The target is an HTH HARE-type domain-containing protein from a Deltaproteobacteria bacterium.

Target sequence: MSIVVDILSAAEEPLHISEVIRRAGEQYNVTLDRESVVSAMIKRLKKGSTFVRTAPNTFCLKGKEG

Starting minibinder sequence: SEEDEEEEIKFIIYLIVDEMAEIRAEGENPESYKSRMAKFIMKDVGDPKAFLKMVKKVIEEAKKEEGDEEFLELLEEFKEAIEEYIKQQ

The two are predicted to dock like this:
């Protein structure tokens, strides 16, 4: 299970990629860089996860954008 | 569906170009990043010709909008990286 999906799922709003990275470190004790987040999101898209880009580098899971 | 697939590819394109823009804003050269991501897409995501077709479509859409000249420039650079990868196959 991708921690990126877990973080976006738990969030109450779309998150900027830097905030995803911050929460990964603080809440999951995992160090991510931006390329790793991008790669993880691409892999999850191909497995059927869907994301929405609400602003540059800012994302949520589909269905949570409202 | 075909629309869902196009939206997925479009999302990936924006995701990559957003990161290229951030790398440049940090004072770095995104050249290495765009090459790595072009290879990653071709190896793990597949269908480079579908990606190329969608990048061209996004470029045309971006040209119609009053907009971010840097974003358009980076889209063109990413398109070229995909084209280069395809030529080397």
């Amino acid at each position: 299970m991708s921690i990126v999906v877990d973080i976006l799922s738990a969030a109450e709003e779309p998150l900027h990629i830097s905030e995803v990275i911050r929460r990964a470190g603080e809440q999951y004790n995992v160090t991510l860089d931006r390329e790793s987040v991008v790669s993880a999101m691409i892999k999850r898209l191909k497995k059927g996860s869907t994301f929405v880009r609400t602003a540059p580098n800012t994302f949520c899971l589909k269905g949570k954008e409202g | 569906s075909e629309e869902d697939e196009e939206e997925e590819i479009k999302f990936i394109i924006y995701l990559i170009v957003d990161e290229m823009a951030e790398i440049r804003a940090e004072g770095e050269n995104p050249e290495s990043y765009k090459s790595r991501m072009a290879k990653f897409i071709m190896k793990d995501v597949g269908d480079p010709k579908a990606f190329l077709k969608m990048v061209k479509k996004v470029i045309e859409e971006a040209k119609k909008e009053e907009g971010d000249e840097e974003f358009l420039e980076l889209l063109e650079e990413f398109k070229e990286a995909i084209e280069e990868y395809i030529k080397q196959q």

All structures and binding outcomes described here are model predictions, and none has been measured.

## Trial 1: Positions 7 and 25

Swapping binder Glu7 to Arg and Ala25 to Pro makes the design rank far worse than the starting sequence, which remains the template, the best design so far. Neither original residue holds a steady target contact, and the variant cannot be placed with confidence. Proline may disrupt the first helix, although the charge reversal could also contribute.

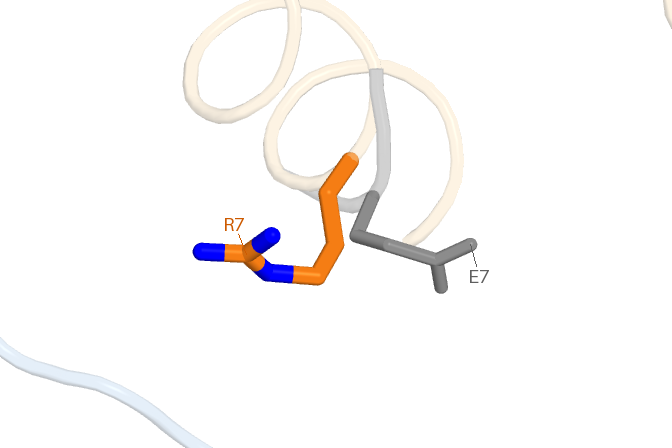
Glu7 to Arg, with the old side chain gray and the new one orange; target residues, blue in these close-ups, are too distant to appear. Only one of the repeated predictions is pictured each time, with dashes for its possible hydrogen bonds; some don't hold up in repeat predictions, and the text doesn't count them.

## Trial 2: Positions 12 and 18

With Ile12 to Val and Asp18 to Glu, the binder ranks worse. The shorter Val12 still meets target Ile42 but no longer reaches Leu45. Glu18 keeps the salt bridge to target Arg53 and the hydrogen bond to the Asn57 backbone, yet stops packing against Asn57. Either small loss of fit could be responsible.

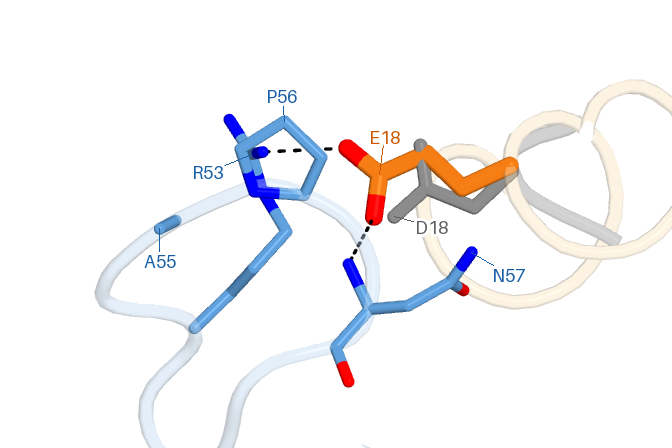
Asp18 to Glu beside target Arg53, Ala55, Pro56 and Asn57.

## Trial 3: Position 85

Tyr85 to Val leaves the ranking essentially unchanged, and the template stays. This position, in the binder's fourth helix, has no steady target contact with either side chain.

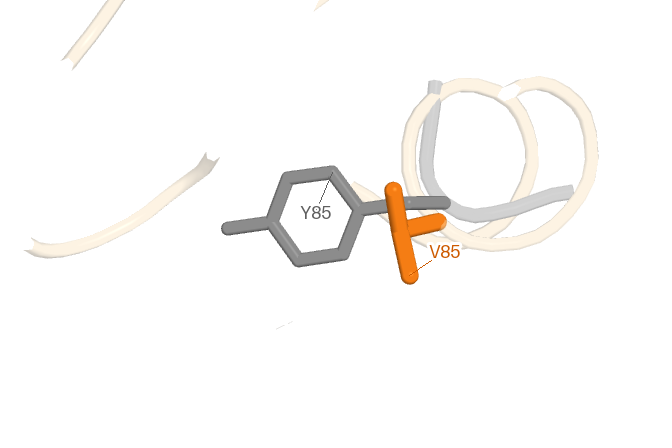
Tyr85 to Val, with no target residue near enough to draw.

## Trial 4: Position 45

Binder Val45 to Leu ranks about level with the template and is not kept. Valine, in the second helix, only grazes target Ile42 and Lys46, and leucine grazes Lys46 alone. The larger side chain appears to find no useful extra surface.

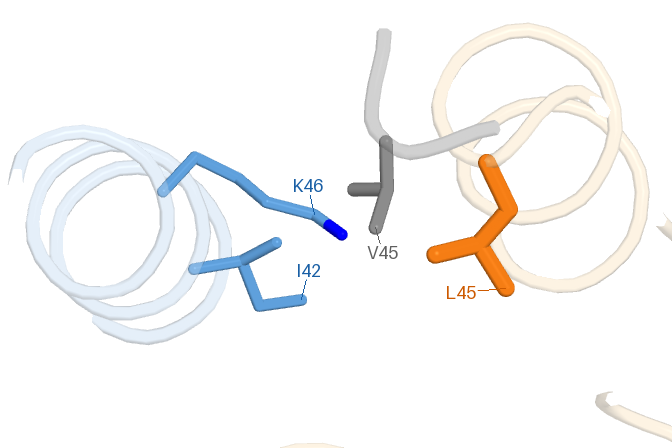
Val45 to Leu near target Ile42 and Lys46.

## Trial 5: Position 11

Phe11 to Glu is expected to give a weaker binder. From the first helix, the phenyl ring lies against target Met41, Leu45, Phe51, Val52, Arg53 and Phe59, a largely nonpolar patch where helix meets strands. Glutamate retains only Leu45. A charged carboxylate is probably a poor substitute for a broad hydrophobic ring here.

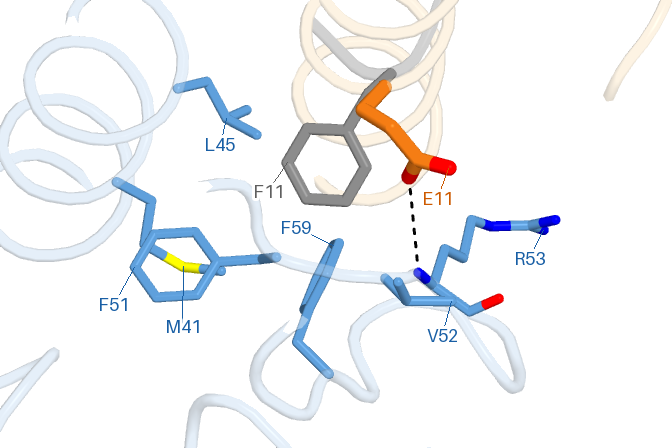
Phe11 to Glu among target Met41, Leu45, Phe51, Val52, Arg53 and Phe59.

## Trial 6: Positions 15 and 40

The pairing of Leu15 to Phe with Phe40 to Tyr ranks far worse. In the template, Leu15 nestles against target Val38, Met41, Ile42 and Phe59, while Phe40 covers Ser39, Ile42 and Lys43. The variant has no reliable bound structure, so crowding by the new ring or the added hydroxyl is only a conjecture.

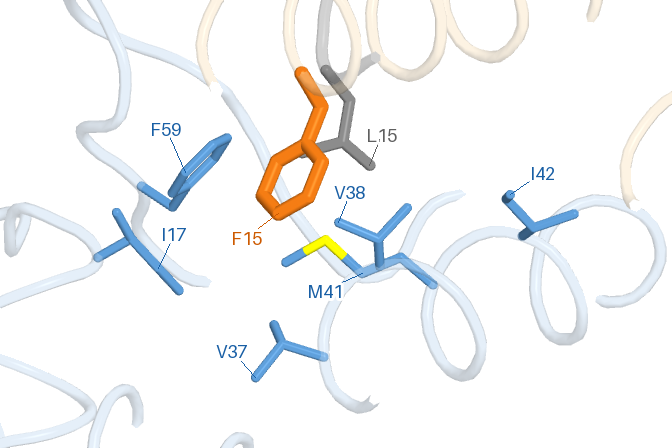
Leu15 to Phe near target Val38, Met41, Ile42 and Phe59.

## Trial 7: Positions 15 and 40

Leu15 to Arg, again with Phe40 to Tyr, also ranks far worse and leaves the binding geometry uncertain. Burying a charge in leucine's hydrophobic site would normally be costly. However, this trial and the previous one share Tyr40, so neither isolates position 15.

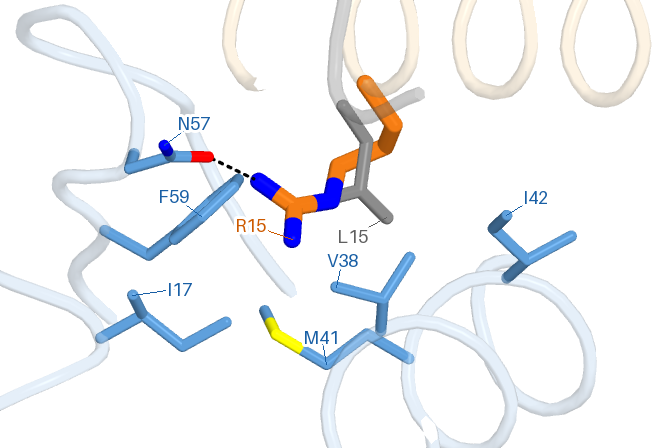
Leu15 to Arg near target Val38, Met41, Ile42 and Phe59.

## Trial 8: Positions 16 and 44

Ile16 to Met and Asp44 to Phe together make little difference to the ranking, and neither is retained. Met16 brushes target Val38, where isoleucine had no steady contact. Asp44 scarcely reached target Lys43, whereas Phe44 rests on Ser39, Ile42 and Lys43 and makes a backbone hydrogen bond with Lys46. Binder Tyr33 and Arg36 meanwhile lose target Glu35, and Phe40 shifts away from Ile42, so gains and losses may cancel.

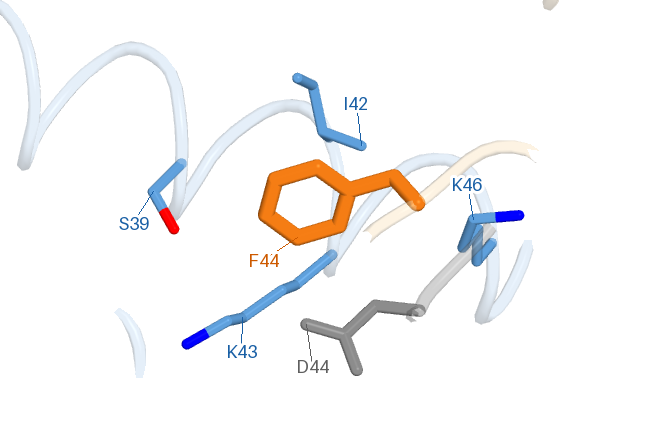
Asp44 to Phe beside target Ser39, Ile42, Lys43 and Lys46.

## Trial 9: Positions 14 and 19

Tyr14 to Glu and Glu19 to Asn yield a design that ranks far better and becomes the template. Tyr14 simply lay against target Arg53, and Glu14 adds a salt bridge to that contact. Asn19 trades a salt bridge with target Arg34 for hydrogen bonds to Arg34 and Asn57, as suits an amide that both donates and accepts. Binder Glu22 also gains hydrogen bonds to target His16 and Asn57. This richer polar network plausibly explains the gain, though the swaps cannot be credited separately.

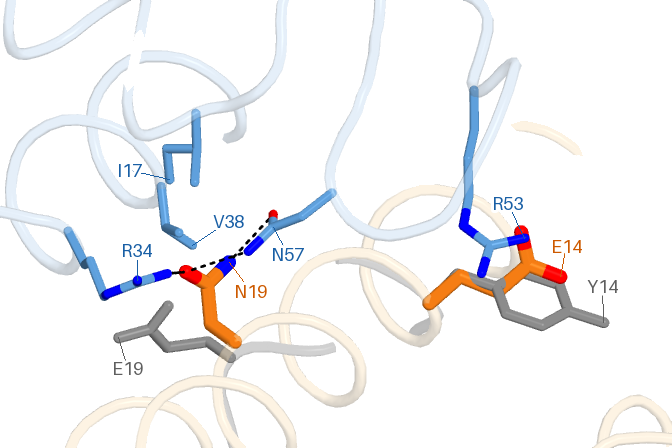
Tyr14 to Glu and Glu19 to Asn, with target Arg34, Arg53 and Asn57.

## Trial 10: Positions 32 and 81

A weaker binder is expected from Ser32 to Glu with Ala81 to Val. These positions, in the second and fourth helices, make no steady contact with the target before or after, so the contacts do not explain the decline.

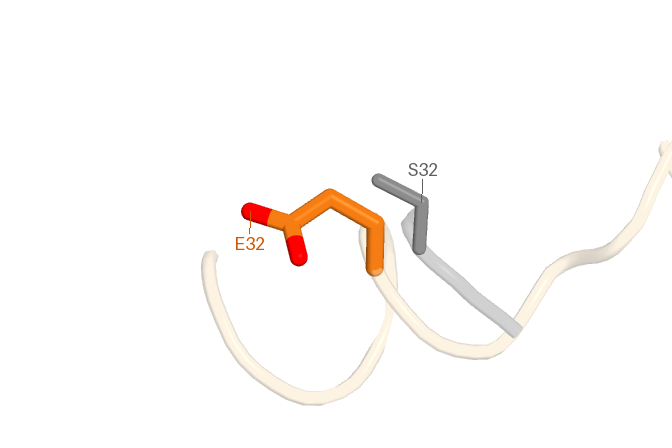
Ser32 to Glu, with no target residue in drawing range.

## Trial 11: Positions 40 and 59

After Phe40 to Ala and Ile59 to Val, the design is expected to be a stronger binder, and both swaps enter the template. Ala40 gives up the ring's contacts with target Ser39, Ile42 and Lys43 and sits against Glu35. Binder position 59, in the third helix, stays clear of the target. Target Lys46 switches its salt bridge from binder Asp44 to Glu8, and Asp44 hydrogen-bonds to target Ser39. Removing the ring may let the helices settle differently, but a contribution from Val59 cannot be excluded.

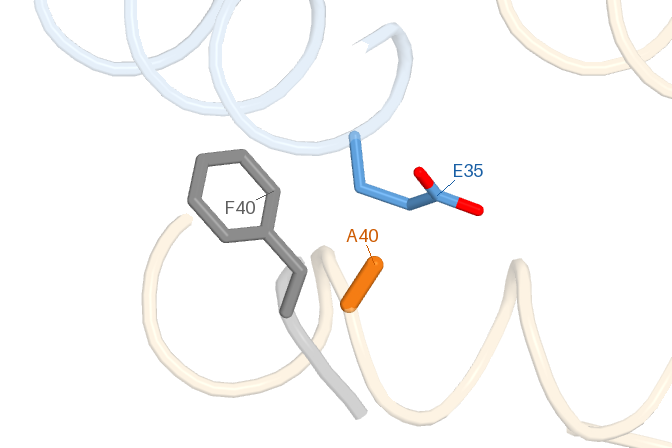
Phe40 to Ala near target Glu35, with the old binder laid onto the new pose.

## Trial 12: Positions 15 and 22

Leu15 to Ala combined with Glu22 to Val ranks far worse, and no dependable complex emerges. Alanine has little with which to replace leucine's packing on target Val38, Met41 and Phe59. Valine cannot reproduce the hydrogen bonds of Glu22 to target His16 and Asn57 or its salt bridge to Arg34. Either loss could matter.

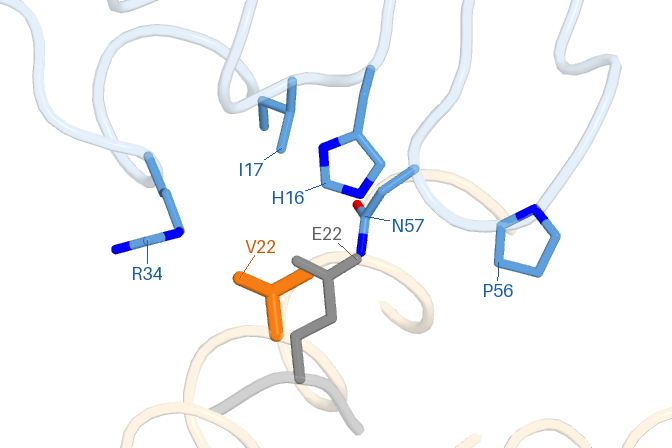
Glu22 to Val near target His16, Arg34 and Asn57.

## Trial 13: Position 15

On its own, Leu15 to Val ranks about the same, and the template keeps leucine. Valine holds target Phe59 but loses Val38 and Met41, and binder Glu8 parts from target Lys46. Binder Met37 now packs against Val38, perhaps compensating. The site evidently tolerates a somewhat smaller branched hydrophobe.

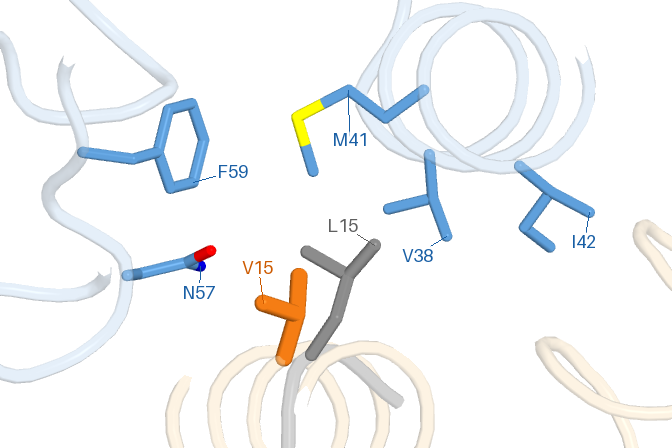
Leu15 to Val beside target Val38, Met41, Ile42 and Phe59.

## Trial 14: Positions 22 and 26

With Glu22 to Asp and Glu26 to Tyr, the design is expected to be a much weaker binder. Asp22 preserves the salt bridge to target Arg34 but loses His16 and Asn57, presumably for lack of reach. Tyr26 only skims Arg34, with which glutamate formed a salt bridge. Both swaps thin the polar network, and the pairing of binder Glu8 with target Lys46 also disappears.

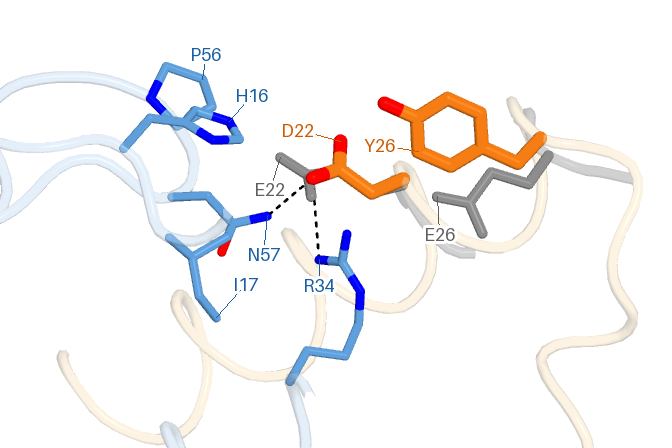
Glu22 to Asp and Glu26 to Tyr around target His16, Arg34 and Asn57.

## Trial 15: Position 45

The ranking worsens with binder Val45 to Pro. Valine's faint contacts with target Ile42 and Lys46 vanish, binder Glu8 loses Lys46, and Phe11 loses target Leu45. New contacts, including a salt bridge from binder Glu14 to target Arg53, do not make up for this. Since leucine was tolerated here, the likely cause is proline's distortion of the helical backbone.

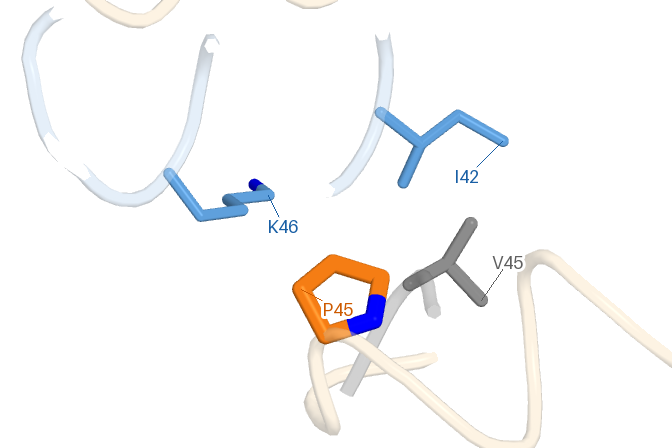
Val45 to Pro near target Ile42 and Lys46.

## Trial 16: Positions 19 and 36

Asn19 to Arg with Arg36 to Trp ranks far worse. Arg19 forfeits the hydrogen bonds to target Arg34 and Asn57 and brings a positive charge close to Arg34. Trp36 removes a similar like-charge approach, but replaces the salt bridge to target Glu35 with packing alone. Binder Glu22 also loses its hydrogen bond to target His16. Repulsion and lost polar pairing may both contribute.

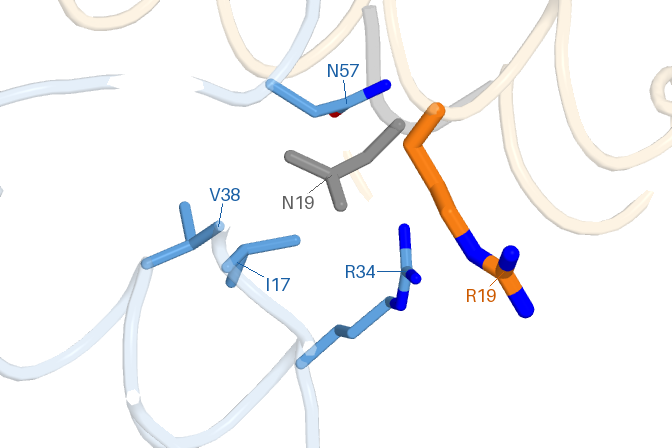
Asn19 to Arg beside target Arg34, Val38 and Asn57.

## Trial 17: Position 23

Ile23 to Leu ranks better and is adopted. Both side chains pack against target Arg34, and the only other change is that binder Ile12 loses target Leu45, so the contacts offer no clear explanation. Leucine's greater preference for helices may help.

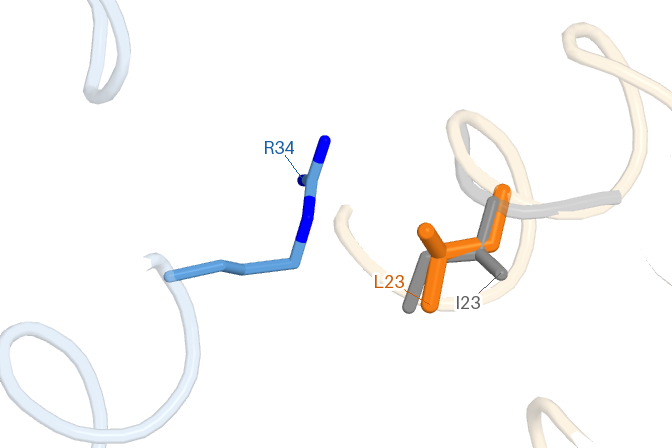
Ile23 to Leu against target Arg34.

## The resulting design

The best design overall carries Tyr14 to Glu, Glu19 to Asn, Ile23 to Leu, Phe40 to Ala and Ile59 to Val. It ranks far better than the start, and its interface is predicted with confidence.

Final sequence: SEEDEEEEIKFIIELIVDNMAELRAEGENPESYKSRMAKAIMKDVGDPKAFLKMVKKVVEEAKKEEGDEEFLELLEEFKEAIEEYIKQQ

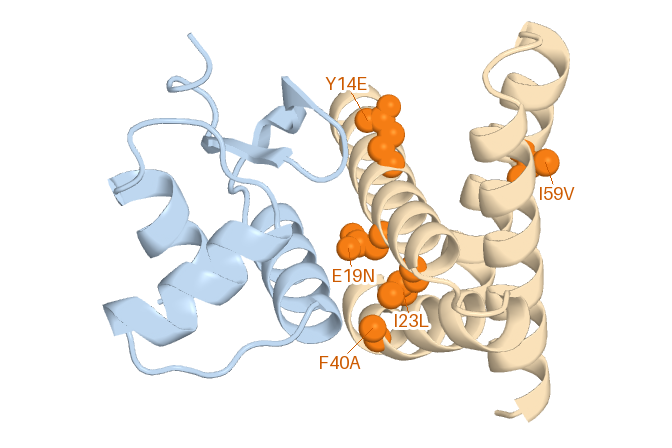
The final complex, with the target pale blue, the binder pale orange and side chains that differ from the start as orange spheres.

The predictions favor a first helix that presents a hydrophobic patch next to a polar one. Phe11 supplies a ring for the surface around target Met41, Leu45, Phe51 and Phe59, supported by Ile12 against Ile42 and by leucine or valine at position 15. Acidic residues at 8, 14 and 18 face target Lys46 and Arg53, although the Glu14 salt bridge is absent from the final model. Asn19 and Glu22 link target Arg34 to Asn57, with Glu22 also reaching His16, while Leu23 and Glu26 give Arg34 further packing and charge pairing. On the second helix, the favored design has Arg36 and a small Ala40 at target Glu35, and Asp44 at Ser39.

The predictions disfavor glutamate at position 11 and proline within the contacting helices. With less certainty, because these swaps came in pairs, they also argue against an aromatic, charged or very small residue at 15, a positive charge at 19, and shortening or removing the acids at 22 and 26.